# Side-chain substitutions in a minibinder for the ribonuclease P protein

The target was the protein component of ribonuclease P from Gammaproteobacteria.

Target sequence: MSRDFNREKRLLTPRQFKAVFDSPSGKLPGRNVLLLVRENGLPHPRIGLVIGKKSVKLAVERNRIKRQLRETFRLHQMELTGWDIVVISRKGLADLDSPELARQFAKLWRRLSRTPPQAASNPEQGKPAHA

Starting binder: SAWDDFLNALDNVDKSSPAAKRRVERMFKRAIKRSLKEKYGEEDIDFDELFGEEDDDDMEFYFGDFGMTLIDFLNQ

Predicted complex (target, then binder):
Amino acid sequence: MSRDFNREKRLLTPRQFKAVFDSPSGKLPGRNVLLLVRENGLPHPRIGLVIGKKSVKLAVERNRIKRQLRETFRLHQMELTGWDIVVISRKGLADLDSPELARQFAKLWRRLSRTPPQAASNPEQGKPAHA
Amino acid sequence: SAWDDFLNALDNVDKSSPAAKRRVERMFKRAIKRSLKEKYGEEDIDFDELFGEEDDDDMEFYFGDFGMTLIDFLNQ
């Protein structure tokens, strides 16, 4: 039984938001969104969303964006292990139709998965312990 | 720090006071804006587009399952 999405894969508290905003590990700008990311040291990613109502005025469009974000994140979540991610809307996001929105999100997820967590300088290939 | 003050206010907010909850929300928004301006500069983030003018544009911050704002969280 697969668990495609659960609460542990989201930014769950204001403290977690603080950590990403105050001390991010990096940012990934997209055309209509910005990702701020921070290494979390966990076996799973967490995600949060910030929508500026000036950027996305209509509630139906905000709901559509949330749906596409959730769906694409679910598809890529195994590749995003170790990241706390805040998605921040930028102007023009609501102008994208759903296929383009999904394509933009998927592109960002793939780019983030290719950017190893900064702690990735700790490879597992150390000398094997004799135990 | 501004984040520590916010978190203290959040932990101690009088949830029966609409004014207290609004103050905590403003502290949150300002802490985020300050952090972004200090870390990324205005060239990296178009603050007008993200935050709008203070009175004209609200932001929604979604915690947990994408259905809860900070005010919703405080009302629980």

All structures and effects described here were computed, and none was confirmed by experiment.

## Gln36, Arg40 and Gln62

The first candidate had glutamine in place of binder Leu36 and Tyr62, and arginine in place of Tyr40. Leu36 had touched target Phe21; Tyr40, target Lys27 and Leu36; and Tyr62, target Leu49, Ile51 and Lys66.

The modelled interaction got weaker, so the starting binder remained the baseline. Gln62 kept a backbone hydrogen bond, but all three positions lost packing, suggesting that these polar replacements covered the surface poorly.

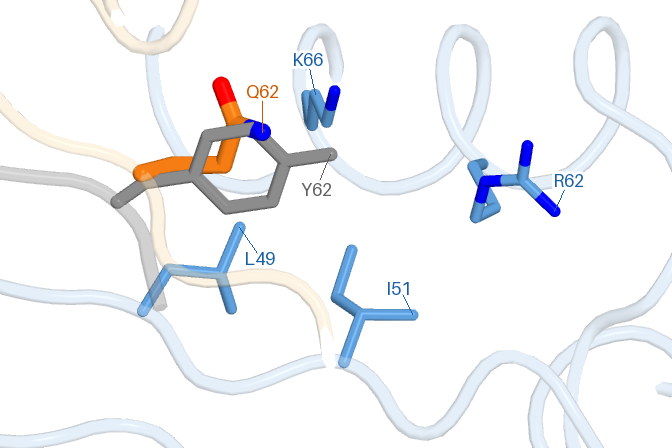
Glutamine in place of binder Tyr62 near target Leu49, Ile51 and Lys66, with the old side chain gray, the new orange and target residues blue. Only one of the repeated predictions is pictured each time, with dashes for its possible hydrogen bonds; a bond that most other predictions lack is treated as absent in the text.

## Met32

Methionine was tried in place of Ile32, which met target Phe21 from the binder's second helix. The predicted effect was large and positive, making this the baseline. Met32 still touched Phe21 while neighboring contacts shifted, so its flexible chain may have let the helix settle differently.

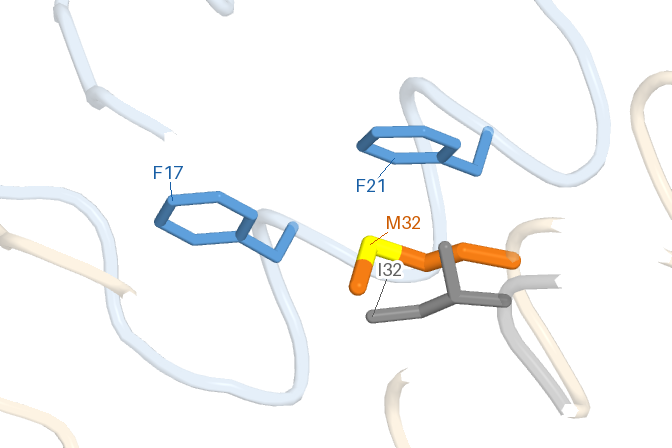
Methionine in place of binder Ile32, beside target Phe17 and Phe21.

## Trp73

This candidate carried tryptophan in place of binder Phe73, which lay against target Pro14. The substitution was predicted to be harmless but no help, and was dropped. The larger ring found no additional partner.

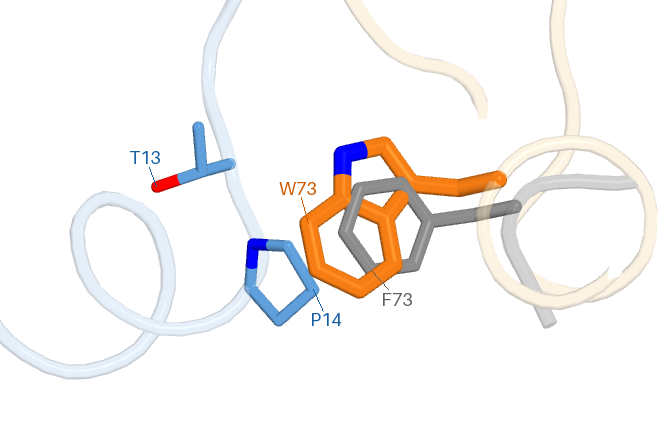
Tryptophan in place of binder Phe73, near target Thr13 and Pro14.

## Val50 and Asn58

Valine stood in place of binder Leu50, which touched target Arg90, and asparagine in place of Asp58, whose backbone bonded to target Lys53. The predicted effect was negative, and neither was kept. Val50 met target Ile88 and Asn58 retained the bond, but a nearby salt bridge to target Lys54 disappeared. Removing negative charge beside these lysines may have contributed.

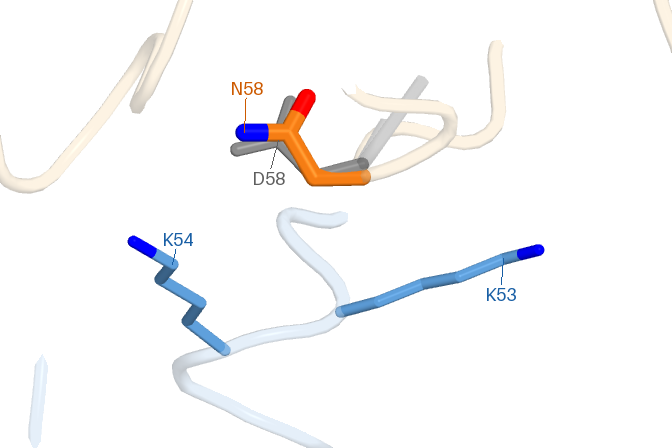
Asparagine in place of binder Asp58, beside target Lys53 and Lys54.

## Tyr39, Asn66 and Asp73

The binder received tyrosine in place of Lys39, asparagine in place of Phe66 and aspartate in place of Phe73. Lys39 had touched target Pro24, and Phe73 target Pro14, while Phe66 covered a patch including target Ile47, Leu49 and Leu69.

The modelled interaction got much weaker, and the baseline stood. Tyr39 reached target Asp22, but Asn66 only grazed target Arg70 and Asp73 had no lasting partner. Lost hydrophobic packing was a likely cause.

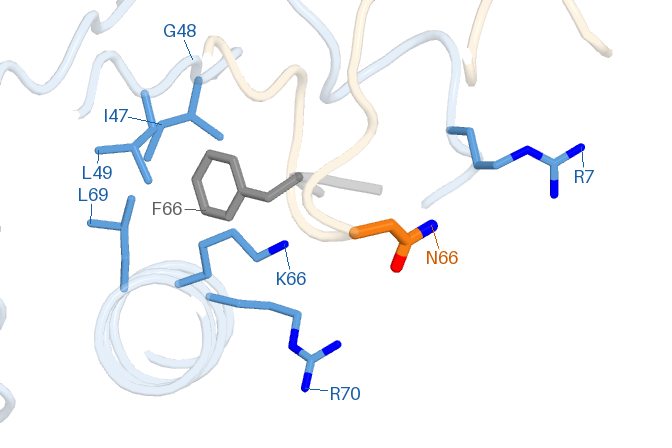
Asparagine in place of binder Phe66, near target Ile47, Leu49, Leu69 and Arg70.

## Tyr44

Tyrosine went in place of Asp44, a binder loop residue that brushed target Lys27. It was predicted to be very harmful and was set aside. The ring lay against target Lys27 and Pro29, but binder Ile45 lost contact with that lysine, and binder Glu49 its salt bridge to target Arg90. Accommodating the ring may have disturbed its neighbors.

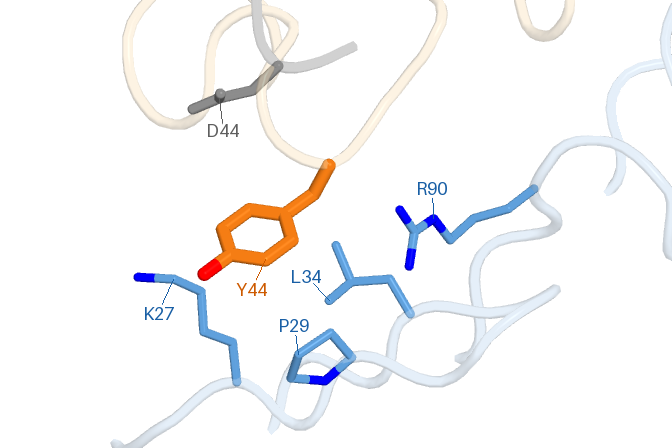
Tyrosine in place of binder Asp44 near target Lys27 and Pro29, with the old binder laid onto the new pose.

## Glu56 and Tyr70

Glutamate in place of binder Asp56, which paired with target Lys54, accompanied tyrosine in place of Leu70, which skimmed target Pro14. Together they weakened the modelled interaction and were discarded. Tyr70 rested on Pro14, but Glu56 lost the salt bridge and the binder's first helix exchanged several contacts, possibly outweighing that gain.

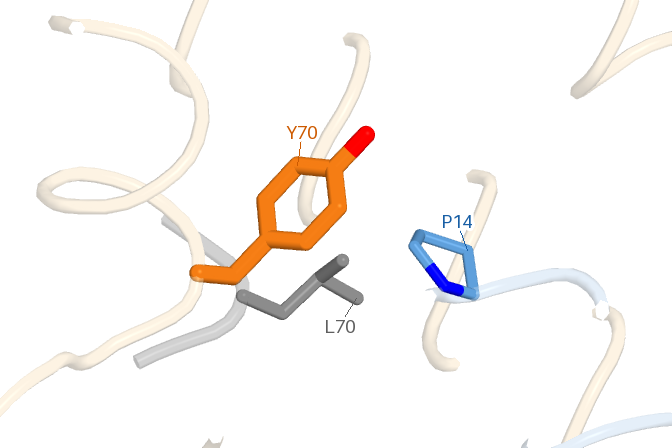
Tyrosine in place of binder Leu70, beside target Pro14.

## Tyr44, Val50 and Val61

This candidate combined tyrosine in place of binder Asp44 with valine in place of both Leu50 and Phe61. The old residues had touched target Lys27 (lightly), Arg90 and Val50, respectively.

The modelled interaction got stronger, and all three entered the baseline. Tyr44 now met target Lys27, Pro29 and Leu34 and made a backbone hydrogen bond with target Arg90. Binder Val50 stayed against Arg90, while Val61 added target Phe17. The smaller valines may have allowed a fit that tyrosine alone could not reach.

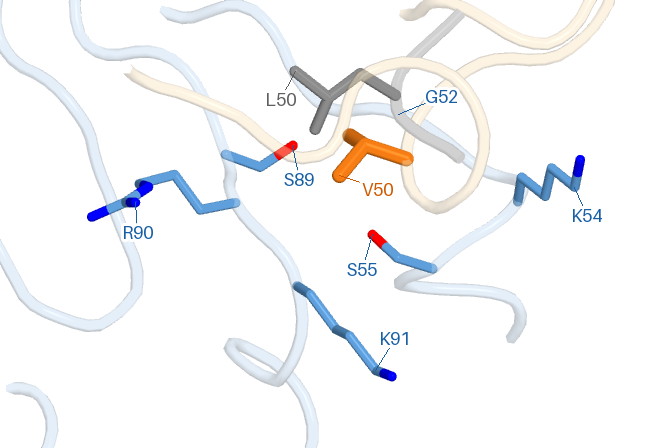
Valine in place of binder Leu50 near target Ser55 and Arg90, with the old binder laid onto the new pose.

## Phe11, Ser57 and Tyr66

The binder took phenylalanine in place of Asp11, serine in place of Asp57 and tyrosine in place of Phe66. Asp11 had paired with target Arg15, Asp57 had grazed target Lys53, and Phe66 had covered the target's Ile47 patch.

A strongly negative predicted effect left the baseline unchanged. Phe11 touched Arg15 without a salt bridge, Ser57 brushed target Lys54, and Tyr66 only skimmed target Arg10. Its hydroxyl may have been unsuited to burial in the patch.

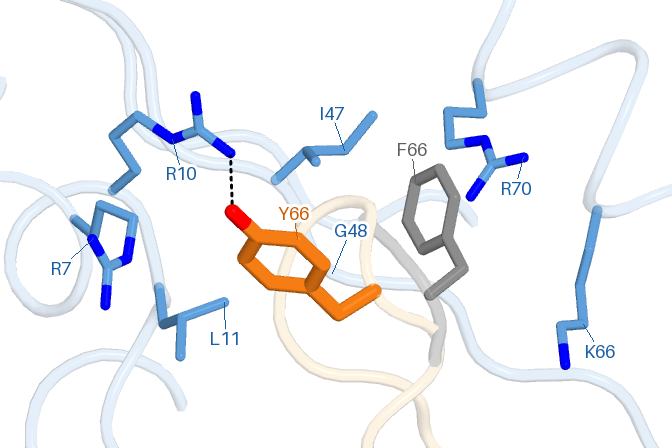
Tyrosine in place of binder Phe66, with target Arg10, Ile47 and Arg70.

## Ile32, Val47 and Leu63

Isoleucine returned in place of binder Met32, with valine in place of Phe47 and leucine in place of Phe63. Met32 had touched target Phe17 and Phe21, Phe47 nothing consistently, and Phe63 target Leu12 and Phe17.

The combination was predicted to be helpful and became the baseline. Ile32 added target Val50, Leu63 kept Phe17, and Val47 stayed off the interface. New hydrogen bonds to target Ser55 and Lys66 suggested a closer fit elsewhere, though no single substitution could be credited.

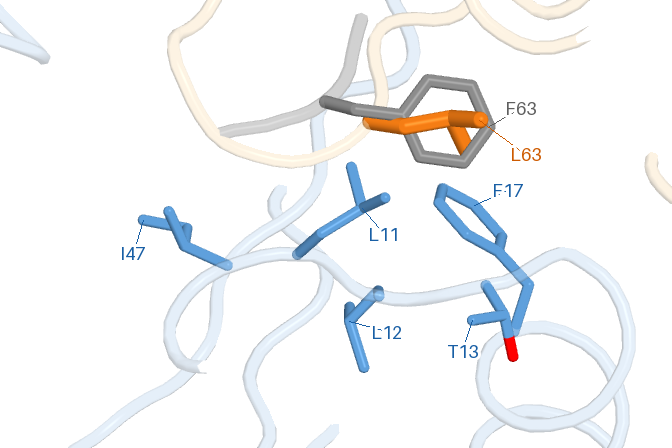
Leucine in place of binder Phe63, near target Leu11, Leu12 and Phe17.

## Met10, Lys40 and Tyr57

Next came methionine in place of binder Leu10, lysine in place of Tyr40 and tyrosine in place of Asp57. Leu10 had touched target Pro14, and Asp57 had paired with target Lys53. Tyr40 had lain against target Lys27 and Leu36, bonding to the backbone of target Phe21.

The candidate was dropped because the modelled interaction got weaker. Met10 kept its contact, but Lys40 and Tyr57 held none reliably, which probably explained the decline.

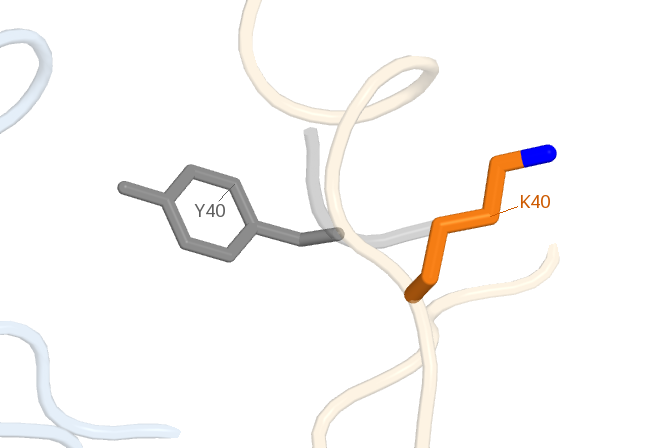
Lysine in place of binder Tyr40, with the old binder laid onto the new pose and no target residue close enough to draw.

## Glu66 and Trp73

Glutamate was put in place of binder Phe66, by now resting only on target Arg70, and tryptophan in place of Phe73, which touched target Leu11 and Pro14.

The predicted effect was positive, and both were carried forward. Glu66 met target Arg7, and Trp73 added target Thr13. With little phenylalanine packing left to lose, an acid may have suited the nearby arginines, although it formed no salt bridge and was not tested alone.

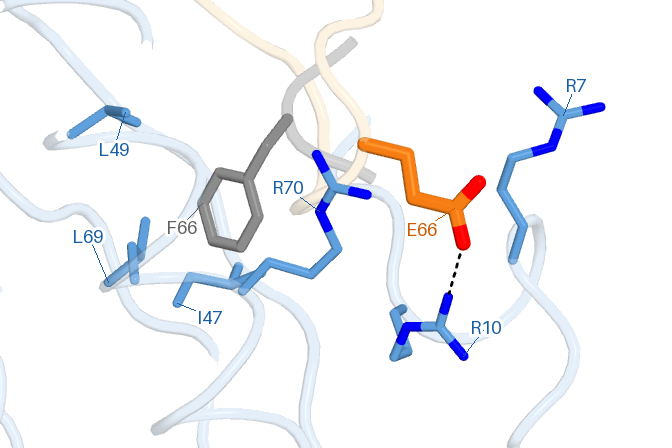
Glutamate in place of binder Phe66, near target Arg7, Arg10 and Arg70.

## Asn39

Asparagine stood in place of binder Lys39, which bonded to the backbone of target Asp22. The modelled interaction was essentially unchanged, and lysine stayed. Asn39 had no regular partner, implying that the bond contributed little.

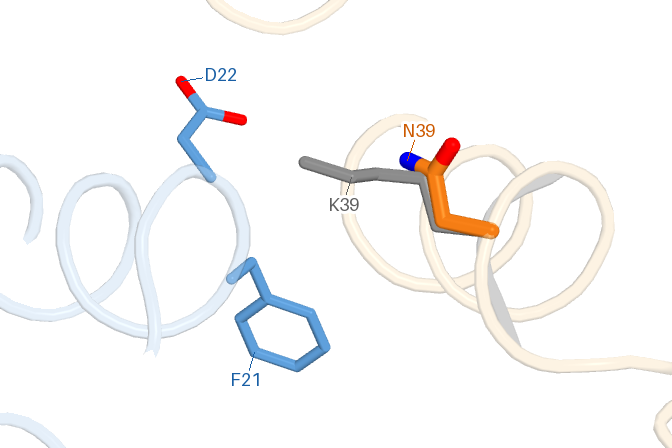
Asparagine in place of binder Lys39, near target Phe21 and Asp22.

## Tyr63

Tyrosine was tested in place of binder Leu63, which sat against target Leu11 and Phe17. Predicted to be harmful, it was not retained. Tyr63 met target Leu12 and Phe17, while binder Tyr62 lost its hydrogen bond to target Lys66. The bulkier ring may have shifted the binder's strand.

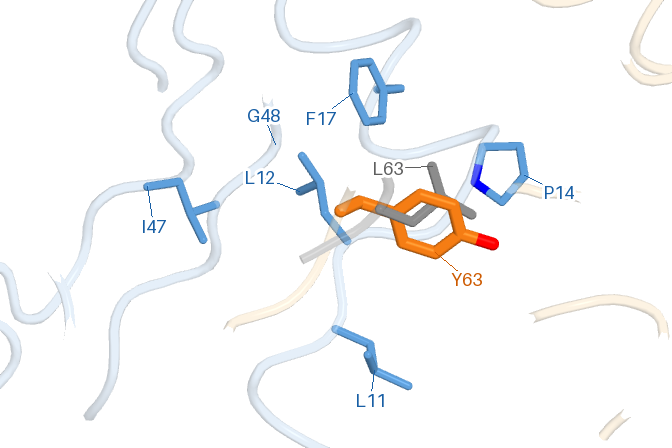
Tyrosine in place of binder Leu63, near target Leu11, Leu12 and Phe17.

## Thr35, Gln50 and Phe63

This candidate had threonine in place of binder Ser35, glutamine in place of Val50 and phenylalanine in place of Leu63. Ser35 had touched target Phe21, and Leu63 target Leu11 and Phe17. The valine had met target Arg90 and made backbone bonds with target Lys54 and Ser55.

The predicted effect was negative, so the baseline held. Thr35 kept its contact, Gln50 traded one backbone pairing for hydrogen bonds to target Ser55 and Ser89, and Phe63 spread farther. Losses elsewhere, including a salt bridge to target Lys91, may have outweighed these gains.

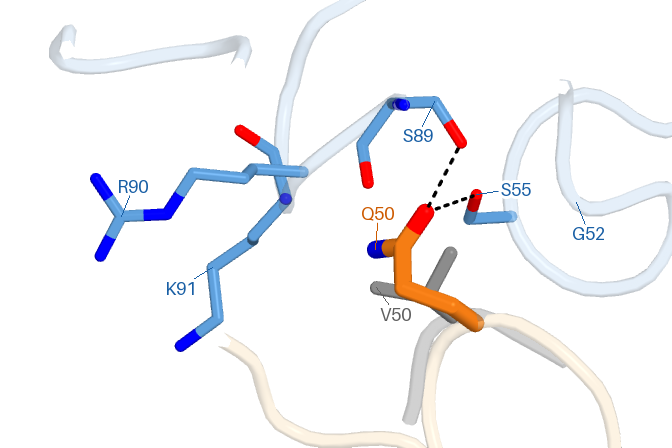
Glutamine in place of binder Val50, near target Ser55, Ser89 and Arg90.

## Asp49, Phe59 and Trp62

The binder received aspartate in place of Glu49, phenylalanine in place of Met59 and tryptophan in place of Tyr62. Glu49 had paired with target Lys91, Met59 had skimmed target Val50 through Lys53, and Tyr62 had bonded to target Leu49 and Lys66.

The modelled interaction got weaker, and none was adopted. Phe59 settled on target Val50, but Asp49 lost the salt bridge and Trp62 the bond to Lys66, plausibly through shorter reach and a missing hydroxyl, respectively.

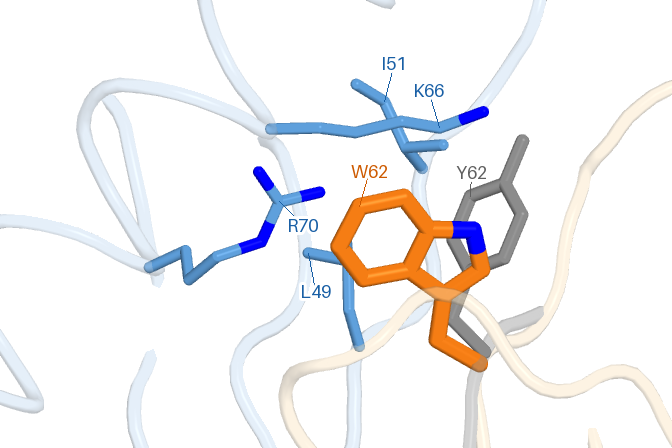
Tryptophan in place of binder Tyr62, near target Leu49, Ile51 and Lys66.

## The substitutions carried forward

The best design overall was the candidate that introduced Glu66 and Trp73. It also differed from the start by Tyr44, Val47, Val50, Val61 and Leu63, and its modelled interaction was far stronger, with a confidently predicted interface.

Final binder: SAWDDFLNALDNVDKSSPAAKRRVERMFKRAIKRSLKEKYGEEYIDVDEVFGEEDDDDMEVYLGDEGMTLIDWLNQ

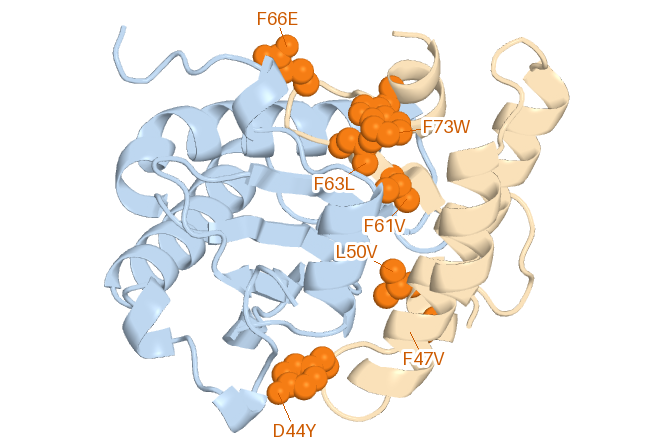
The final complex, with the target pale blue, the binder pale orange and side chains that differ from the start as orange spheres.

## What the predictions favored

The predictions favored pairing the backbone of binder residues 58 to 64 with target Ile47, Leu49, Ile51 and Lys53. Along that stretch they preferred tyrosine at 62 and compact hydrophobic side chains at 61 and 63, facing target Phe17. Binder Trp3, Phe28, Ile32, Leu36 and Trp73 covered the surface around target Pro14, Phe17 and Phe21, while Tyr40 and Tyr44 lay against target Lys27. Acids at binder positions 11, 49, 57 and 60 paired with target Arg15, Lys91, Lys53 and Arg62, respectively.

Several predicted preferences depended on context. Binder Tyr44 was favored alongside Val50 and Val61 but not alone, and Met32 helped early yet was later dispensable. Replacing binder Phe66 was tolerated only after its broad packing had gone.

The predictions argued against tyrosine at binder position 63. They also disfavored replacing binder Tyr40 or Tyr62 and breaking salt bridges to the target's basic residues, although that evidence came from combined substitutions.